How can one antibody surface suit a site that mixes exposed nonpolar side chains, open loop backbone and charges of both signs? That is the chemical problem posed by the target, a DUF600 domain-containing protein from Actinomycetes. Every structure and binding effect described here is computed, not measured.

Target: MSENVTAELIRALVDHMGGPVVDWDGWESLAMILEFPGGEFNEAHGFLYSPDGTISAVASDSGAVRPAVDAYTDSHYQPGEARPVQVLVQFDRGSGKYTVSIEDADETRWKMTPRNRNEFRDGLRPRFD

Starting antibody Fv: VH: QVQLQESGPGLVKPSETLSLTCTVSGFSLKSSFFHWVRQAPGKGLEWLGVILSSGYSFYNTPFTSRLTISVDTSKNQFSLKLSSVTAADTAVYYCARQDFKSNYHWGQGTLVTVSS VL: EIVLTQSPDFQSVTPKEKVTITCRASQSVKKSLHWYQQKPDQSPKLLIKHASELDSGIPSRFSGSGSGTDFTLTINSLEAEDAATYYCQQFRNDTGTFGQGTKLEIK

Folding the sequences together gives this model.
């Protein structure tokens, strides 16, 4: 049942994502950062990666994905326990492989800045063996 | 209902920075992608760039050194700064909102003239 | 840099006529090509997204086709209200550009 919560989170993020410049036909992998300012889920944003090198900036509709995000955090945290500050979801749709990384303290671990833009985007690329 | 309104000075001196703000009502910024597009008098449309609520942005290649697009979620605003302007930057400037279904809502446009 | 070249620059057309406008990209944009209509003193209006998908509320007389480098916008029975300037726009690899525009006038 708990693996279903993670799968439902990934499905919700993919089903409700959009972007200004997206390779909808060609994308293979996803890196999505979930932000929890003050402990509450606020937004999901990240990148799609295509085999030909195209990188598309995306977001997921936060209202539409919130139930799946809440189910995920409720399954991993007790009532009253401090929630994460960021969650990174990495997913390859061709292989079905994924990784979910949780940051409980550093709100800047996965934050884009003007100086780190290229490294930020490239560093999030899913790398599954 | 989504509404967008451009605001800023209508006249900017050469070599100075052109600054515009787009005020958005009817939804939060985190559900949208925001574009700036301009049109010189009698000319075609020119895409300048887009920003996501995350602050991630893409700029049209000729503008990468002069253009900054930013978002202020507390004011429901996104903005454009274009440095070192010349007469060639005289145009009607549009802001536009793109939702997750690629529906677009456009502002009315604001004319900015670059003149001494 | 990806350049979009439209053809023709200008066309004078008769109502009920079929009109074809082309857009050629200097390198492949796959299906990331959109078509806009702009009437004088108005903001642009999206017609076609992703090469062939009609935007909501756009009349079925408009259609788009193509992929890669060659794209076409077709108006299958021109109406007087279709007099406007039409632009293609591409979005690929973090860049967006518009074509130079095609102006349609009614005879």
């Amino acid at each position: 049942m708990s693996e279903n919560v993670t799968a439902e989170l990934i499905r919700a993020l993919v089903d409700h994502m959009g972007g200004p410049v997206v390779d909808w036909d060609g994308w293979e992998s996803l890196a999505m950062i979930l932000e929890f300012p003050g402990g509450e889920f606020n937004e999901a944003h990240g990148f799609l990666y295509s085999p030909d090198g195209t990188i598309s900036a995306v977001a997921s509709d936060s209202g539409a994905v919130r139930p799946a995000v809440d189910a995920y955090t409720d399954s991993h945290y007790q009532p009253g326990e401090a929630r994460p500050v960021q969650v990174l979801v990495q997913f390859d749709r061709g292989s079905g492989k994924y990784t979910v990384s949780i940051e409980d303290a550093d709100e800047t671990r996965w934050k884009m800045t003007p100086r780190n833009r290229n490294e930020f985007r490239d560093g999030l690329r899913p790398r599954f063996d | 209902q989504v509404q967008l309104q451009e605001s800023g000075p209508g006249l900017v001196k050469p070599s100075e920075t052109l600054s515009l703000t787009c005020t958005v009502s009817g939804f939060s910024l985190k559900s949208s992608f925001f574009h700036w597009v301009r049109q010189a008098p009698g000319k075609g449309l020119e895409w300048l760039g887009v920003i996501l609520s995350s602050g991630y942005s893409f700029y049209n290649t000729p503008f990468t050194s002069r253009l900054t697009i930013s978002v202020d979620t507390s004011k429901n605003q996104f903005s454009l700064k274009l440095s070192s302007v010349t007469a060639a930057d005289t145009a009607v400037y549009y802001c536009a909102r793109q939702d997750f279904k690629s529906n677009y809502h456009w502002g009315q446009g604001t004319l900015v003239t670059v003149s001494s | 840099e990806i350049v979009l070249t439209q053809s023709p620059d200008f066309q004078s057309v008769t109502p009920k006529e079929k009109v074809t406008i082309t857009c050629r990209a200097s390198q492949s944009v796959k299906k990331s090509l959109h078509w806009y209509q702009q009437k004088p003193d108005q903001s642009p209006k999206l017609l076609i997204k992703h090469a062939s998908e009609l935007d909501s509320g756009i009349p079925s007389r408009f259609s788009g086709s193509g992929s890669g480098t060659d794209f076409t916008l077709t108006i299958n029975s021109l109406e007087a209200e279709d007099a406007a300037t039409y632009y293609c726009q591409q979005f690929r690899n973090d860049t967006g550009t518009f074509g130079q525009g095609t102006k349609l006038e009614i005879k």

Numbering runs sequentially along each chain. Antibody residues are marked heavy or light, and all others belong to the target. Each design is built from and compared with the baseline, the best design so far.

What does heavy F33→Y + heavy S57→P + light R92→H + light N93→Y do to the starting Fv?

Prediction: A large loss, so the baseline stands. Originally, heavy F33 rests against target G18, G19, P20 and A59, and the heavy S57 backbone hydrogen-bonds to R117. Light R92 pairs with D52, and light N93 bonds to T54. The new complex cannot be modelled reliably, so the loss cannot be traced to any one replacement.

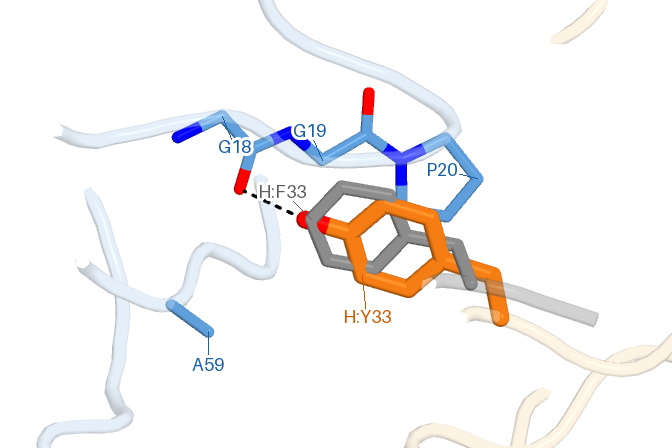
Heavy F33→Y, with the old side chain in gray, the new in orange, and target G18, G19, P20 and A59 in blue. Dashes in these pictures mark polar contacts in a single prediction; a bond that most other predictions lack is treated as absent in the text.

How does heavy V50→S + heavy S53→F + heavy F100→R + light F91→Q fare?

Prediction: The modelled interaction gets weaker, and nothing is kept. The antibody shifts, and heavy F53 occupies the G18, A59, S60 and D61 patch formerly covered by heavy F100 in CDR-H3. Heavy R100 instead meets M17 and W24. Heavy 50 loses its contact with P20, and light 91 with V21, suggesting that the polar replacements cover this nonpolar stretch less well.

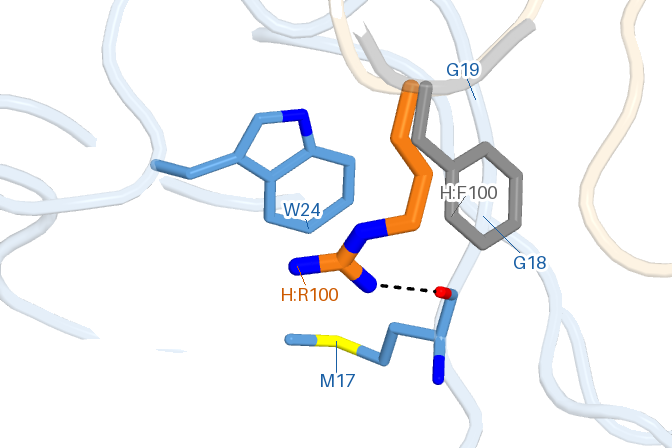
Heavy F100→R near target M17, G18, G19 and W24, with the old binder overlaid on the new pose.

What follows from heavy Y56→I + heavy F58→S in CDR-H2?

Prediction: Strongly deleterious, and the pair is dropped. Heavy Y56 lies against F47, A57, M112 and R117 and hydrogen-bonds to R117 and R121, while heavy F58 covers V21 and A57. Removing both rings plausibly costs much of that packing, though no dependable structure emerges to confirm it.

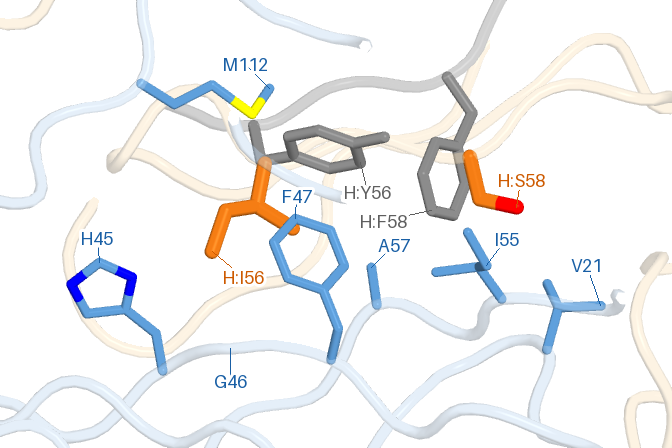
Heavy Y56→I + heavy F58→S, with target residues including V21, F47, A57 and M112.

What about light K30→R + light F91→L?

Prediction: A gain, and this becomes the baseline. In CDR-L1, the lysine forms salt bridges with D23 and D52; the arginine pairs only with D23 but also lies against it. In CDR-L3, leucine preserves the V21 contact, and nearby light N93 settles against T54. Closer packing may outweigh the missing salt bridge, but neither replacement is tested alone.

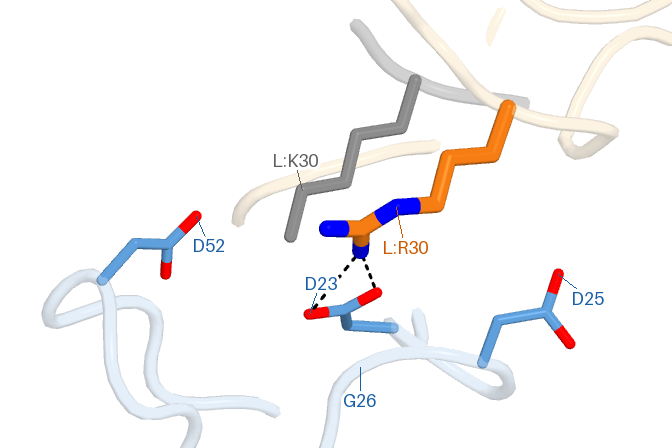
Light K30→R beside target D23, D25, G26 and D52.

How does the interface respond to heavy F58→Y + light L91→H?

Prediction: The modelled interaction gets stronger, and both replacements carry forward. Heavy Y58 keeps the ring's contacts with P20 and V21, reaches A57 and hydrogen-bonds to its backbone. Light H91 only grazes P20, V21 and V22, where leucine sat firmly against V21. The tyrosine's added bond is a plausible, unproven source of the gain.

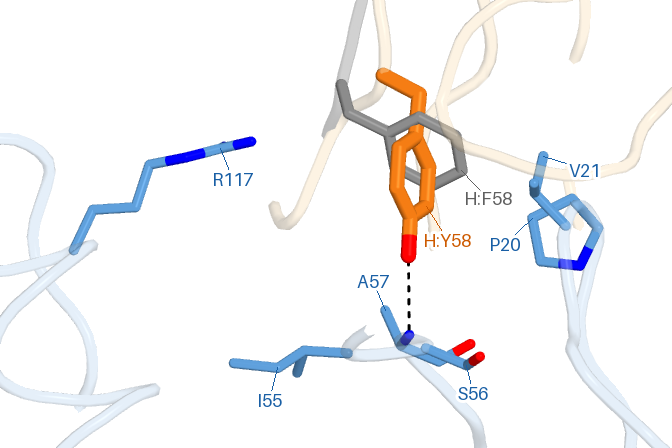
Heavy F58→Y with target residues including P20, V21 and A57.

Where does light H91→L + light N93→S lead?

Prediction: To a gain and a new baseline. Light L91 now makes a backbone-to-backbone hydrogen bond with V22, and its neighbour light R92 makes one with D23. Heavy W47 also meets V21. Light 93 only brushes V21 and T54 before and after, so the benefit may come from how CDR-L3 aligns with the target loop.

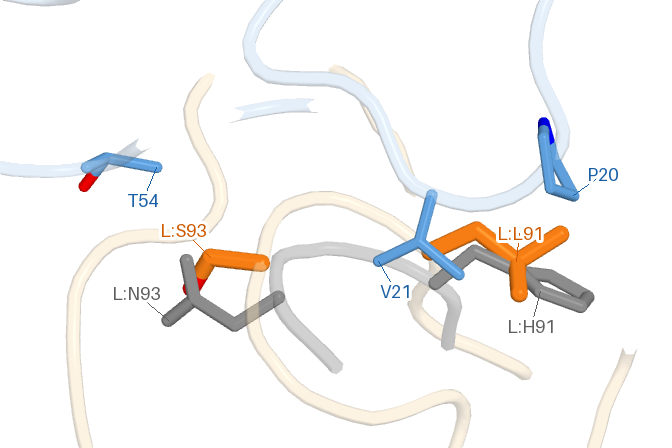
Light H91→L + light N93→S near target P20, V21 and T54.

What is the effect of heavy S57→E + heavy Y58→V?

Prediction: Roughly neutral, leaving the baseline in place. Heavy E57 retains the bond to R117, which uses the antibody's backbone. Heavy V58 gives up the tyrosine's contacts with V21 and A57. The contacts do not explain why this costs so little.

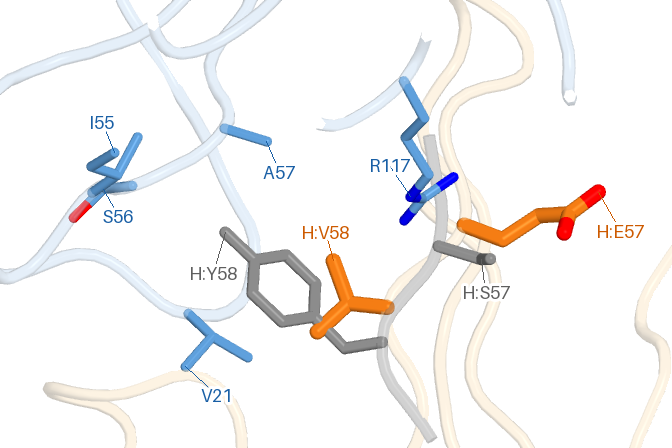
Heavy S57→E + heavy Y58→V with target residues including V21, A57 and R117.

And heavy Y56→R + heavy S57→E?

Prediction: A large loss, and neither is retained. Heavy R56 leaves the tyrosine's site for E43 and H45, heavy 57 loses R117, and heavy L52 loses A57 and V58. A positive charge probably sits poorly beside R117 and R121. Because heavy S57→E also appears in the preceding neutral design, suspicion falls mainly on heavy Y56→R.

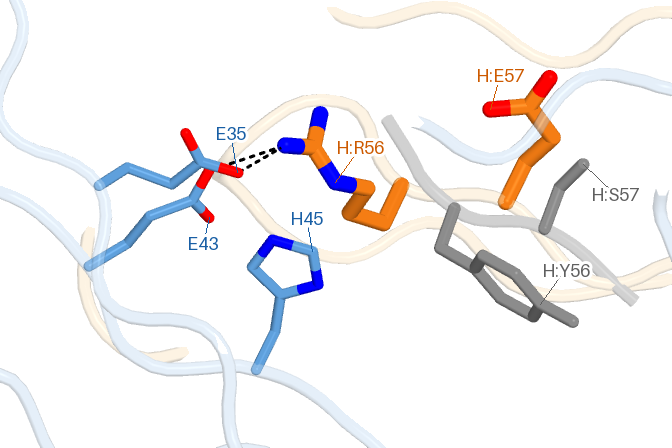
Heavy Y56→R + heavy S57→E near target E35, E43 and H45, with the old binder overlaid on the new pose.

What comes of heavy L52→M + heavy Y58→F + light R30→K + light R92→Y?

Prediction: The combination is deleterious, so the baseline holds. Heavy M52 extends to A59, and light K30 adds a salt bridge with D52. However, heavy F58 lacks the hydroxyl to bond with A57, and light Y92 trades salt bridges to D23 and D52 for packing against D23. The CDR-L3 backbone bonds to V22 and D23 also vanish, which may contribute to the loss.

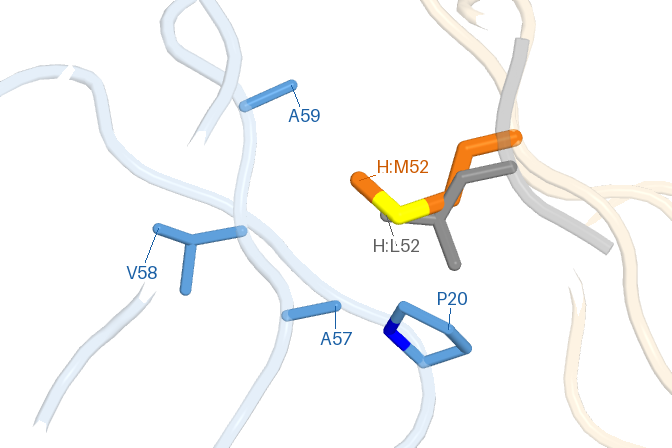
Heavy L52→M beside target P20, A57, V58 and A59.

How does heavy S54→N + heavy Y58→L + heavy Y104→F + light R92→F compare?

Prediction: The combination is beneficial, and all four enter the baseline. Heavy N54 adds a hydrogen bond to the existing H45 contact. Heavy L58 keeps V21 but releases A57, and heavy 104 has no lasting target contact in either form. Light F92 exchanges salt bridges for packing against D23 while preserving the backbone bond, and light S32 gains a bond to the V22 backbone. Charge at light 92 thus seems dispensable, although no single replacement can be credited.

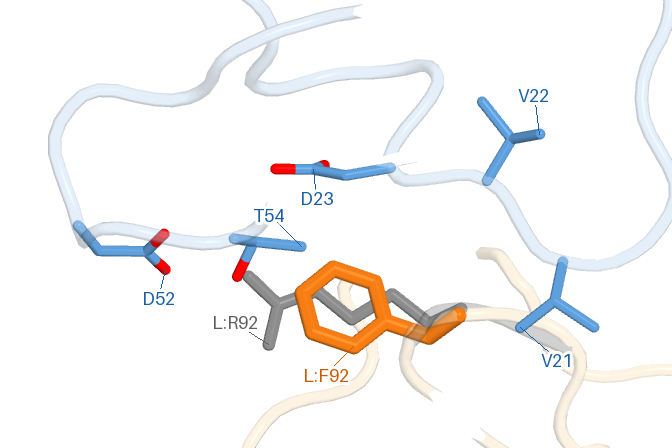
Light R92→F among target V21, V22, D23, D52 and T54.

What happens with light S32→A + light G96→I?

Prediction: The modelled interaction weakens, and the pair is set aside. Alanine lacks the serine hydroxyl that can bond to the V22 backbone. Light I96 reaches P20 where glycine had no regular partner, but heavy L58 and light L91 both lose V21. The missing bond, crowding by isoleucine, or both could be responsible.

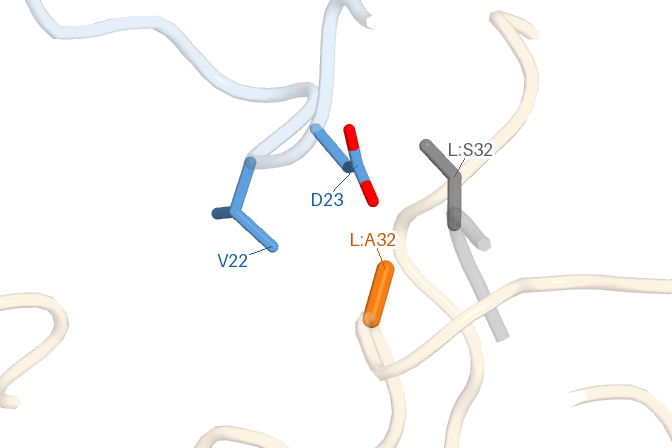
Light S32→A next to target V22 and D23.

What does heavy Y56→D + light H50→V bring?

Prediction: A much weaker modelled interaction, so the baseline stays. Heavy D56 forms a salt bridge with R117 and still touches M112, but loses F47, A57 and the bond to R121. Light 50 gives up only a glancing contact with W24. Complementary charge appears to be a poor substitute for the tyrosine's broad packing.

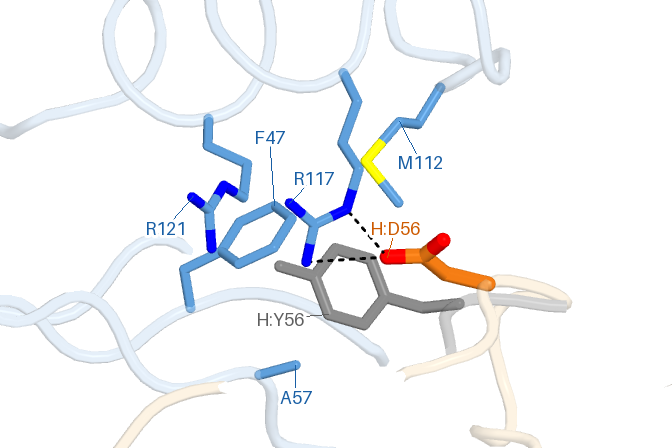
Heavy Y56→D among target F47, A57, M112, R117 and R121.

How does light F92→L + light T95→M turn out?

Prediction: As a loss, with neither replacement kept. Light L92 still lies against D23 but no longer bonds to its backbone, and light R30 loses D25. Light 95 merely skims V21 either way. The phenylalanine ring may help position the loop for backbone pairing.

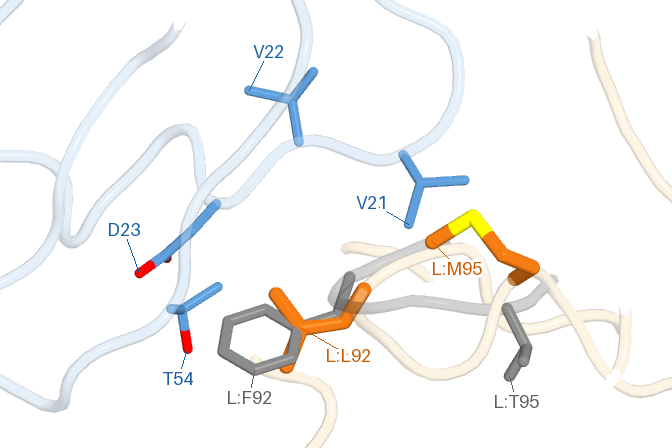
Light F92→L + light T95→M near target V21, V22, D23 and T54.

What results from heavy L52→W + light R30→N + light K31→Q + light F92→H?

Prediction: Deleterious, and the baseline is unchanged. Heavy W52 and light H92 reproduce their predecessors' contacts. Light N30 hydrogen-bonds to D23 but cannot form the salt bridges to D23 and D52, light Q31 loses a backbone bond to D25, and heavy N54 loses packing with H45. Removing two positive charges beside an acidic loop is one likely cause.

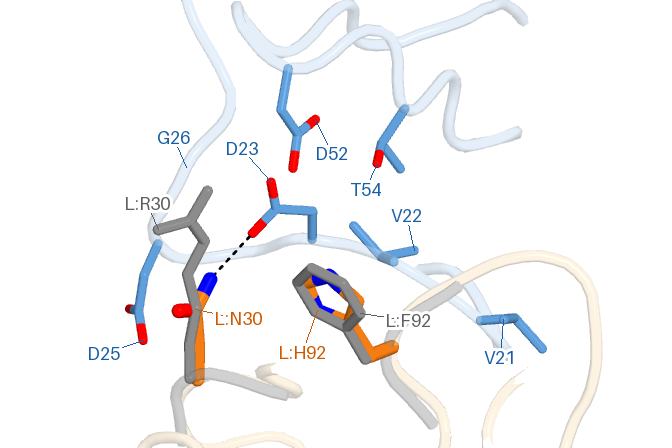
Light R30→N + light F92→H with target residues including D23, D25, G26 and D52.

The best design overall carries heavy S54→N + heavy F58→L + heavy Y104→F + light K30→R + light F91→L + light R92→F + light N93→S. It shows a large predicted gain over the start, with a confidently modelled interface.

Final Fv: VH: QVQLQESGPGLVKPSETLSLTCTVSGFSLKSSFFHWVRQAPGKGLEWLGVILSNGYSLYNTPFTSRLTISVDTSKNQFSLKLSSVTAADTAVYYCARQDFKSNFHWGQGTLVTVSS VL: EIVLTQSPDFQSVTPKEKVTITCRASQSVRKSLHWYQQKPDQSPKLLIKHASELDSGIPSRFSGSGSGTDFTLTINSLEAEDAATYYCQQLFSDTGTFGQGTKLEIK

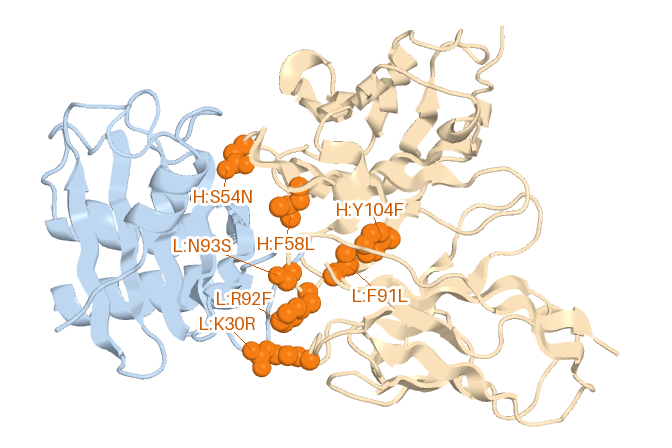
The whole final complex, with the target pale blue, the binder pale orange and side chains that differ from the start as orange spheres.

What does this target want from a binder? Since replacements always come in groups, preferences at single positions are inferences. The predictions most clearly favor tyrosine at heavy 56, whose ring meets F47, A57, M112 and R117 while the residue hydrogen-bonds to R121. Every design replacing it suffers a large predicted loss. They also favor nonpolar cover for the target's G18–V21 and A57–A59 stretches: aromatic rings at heavy 33 and 100, and aliphatic side chains at heavy 50, heavy 52 and light 91. Heavy 58 accepts tyrosine or leucine, and asparagine at heavy 54 offers H45 a polar partner.

Along the acidic loop, the predictions favor a positive side chain at light 30, a hydroxyl at light 32, and phenylalanine at light 92 within a CDR-L3 whose backbone pairs with V22 and D23. They weigh against breaking those backbone bonds, stripping positive charge from CDR-L1, or trading the rings at heavy 56 and 100 for charged side chains.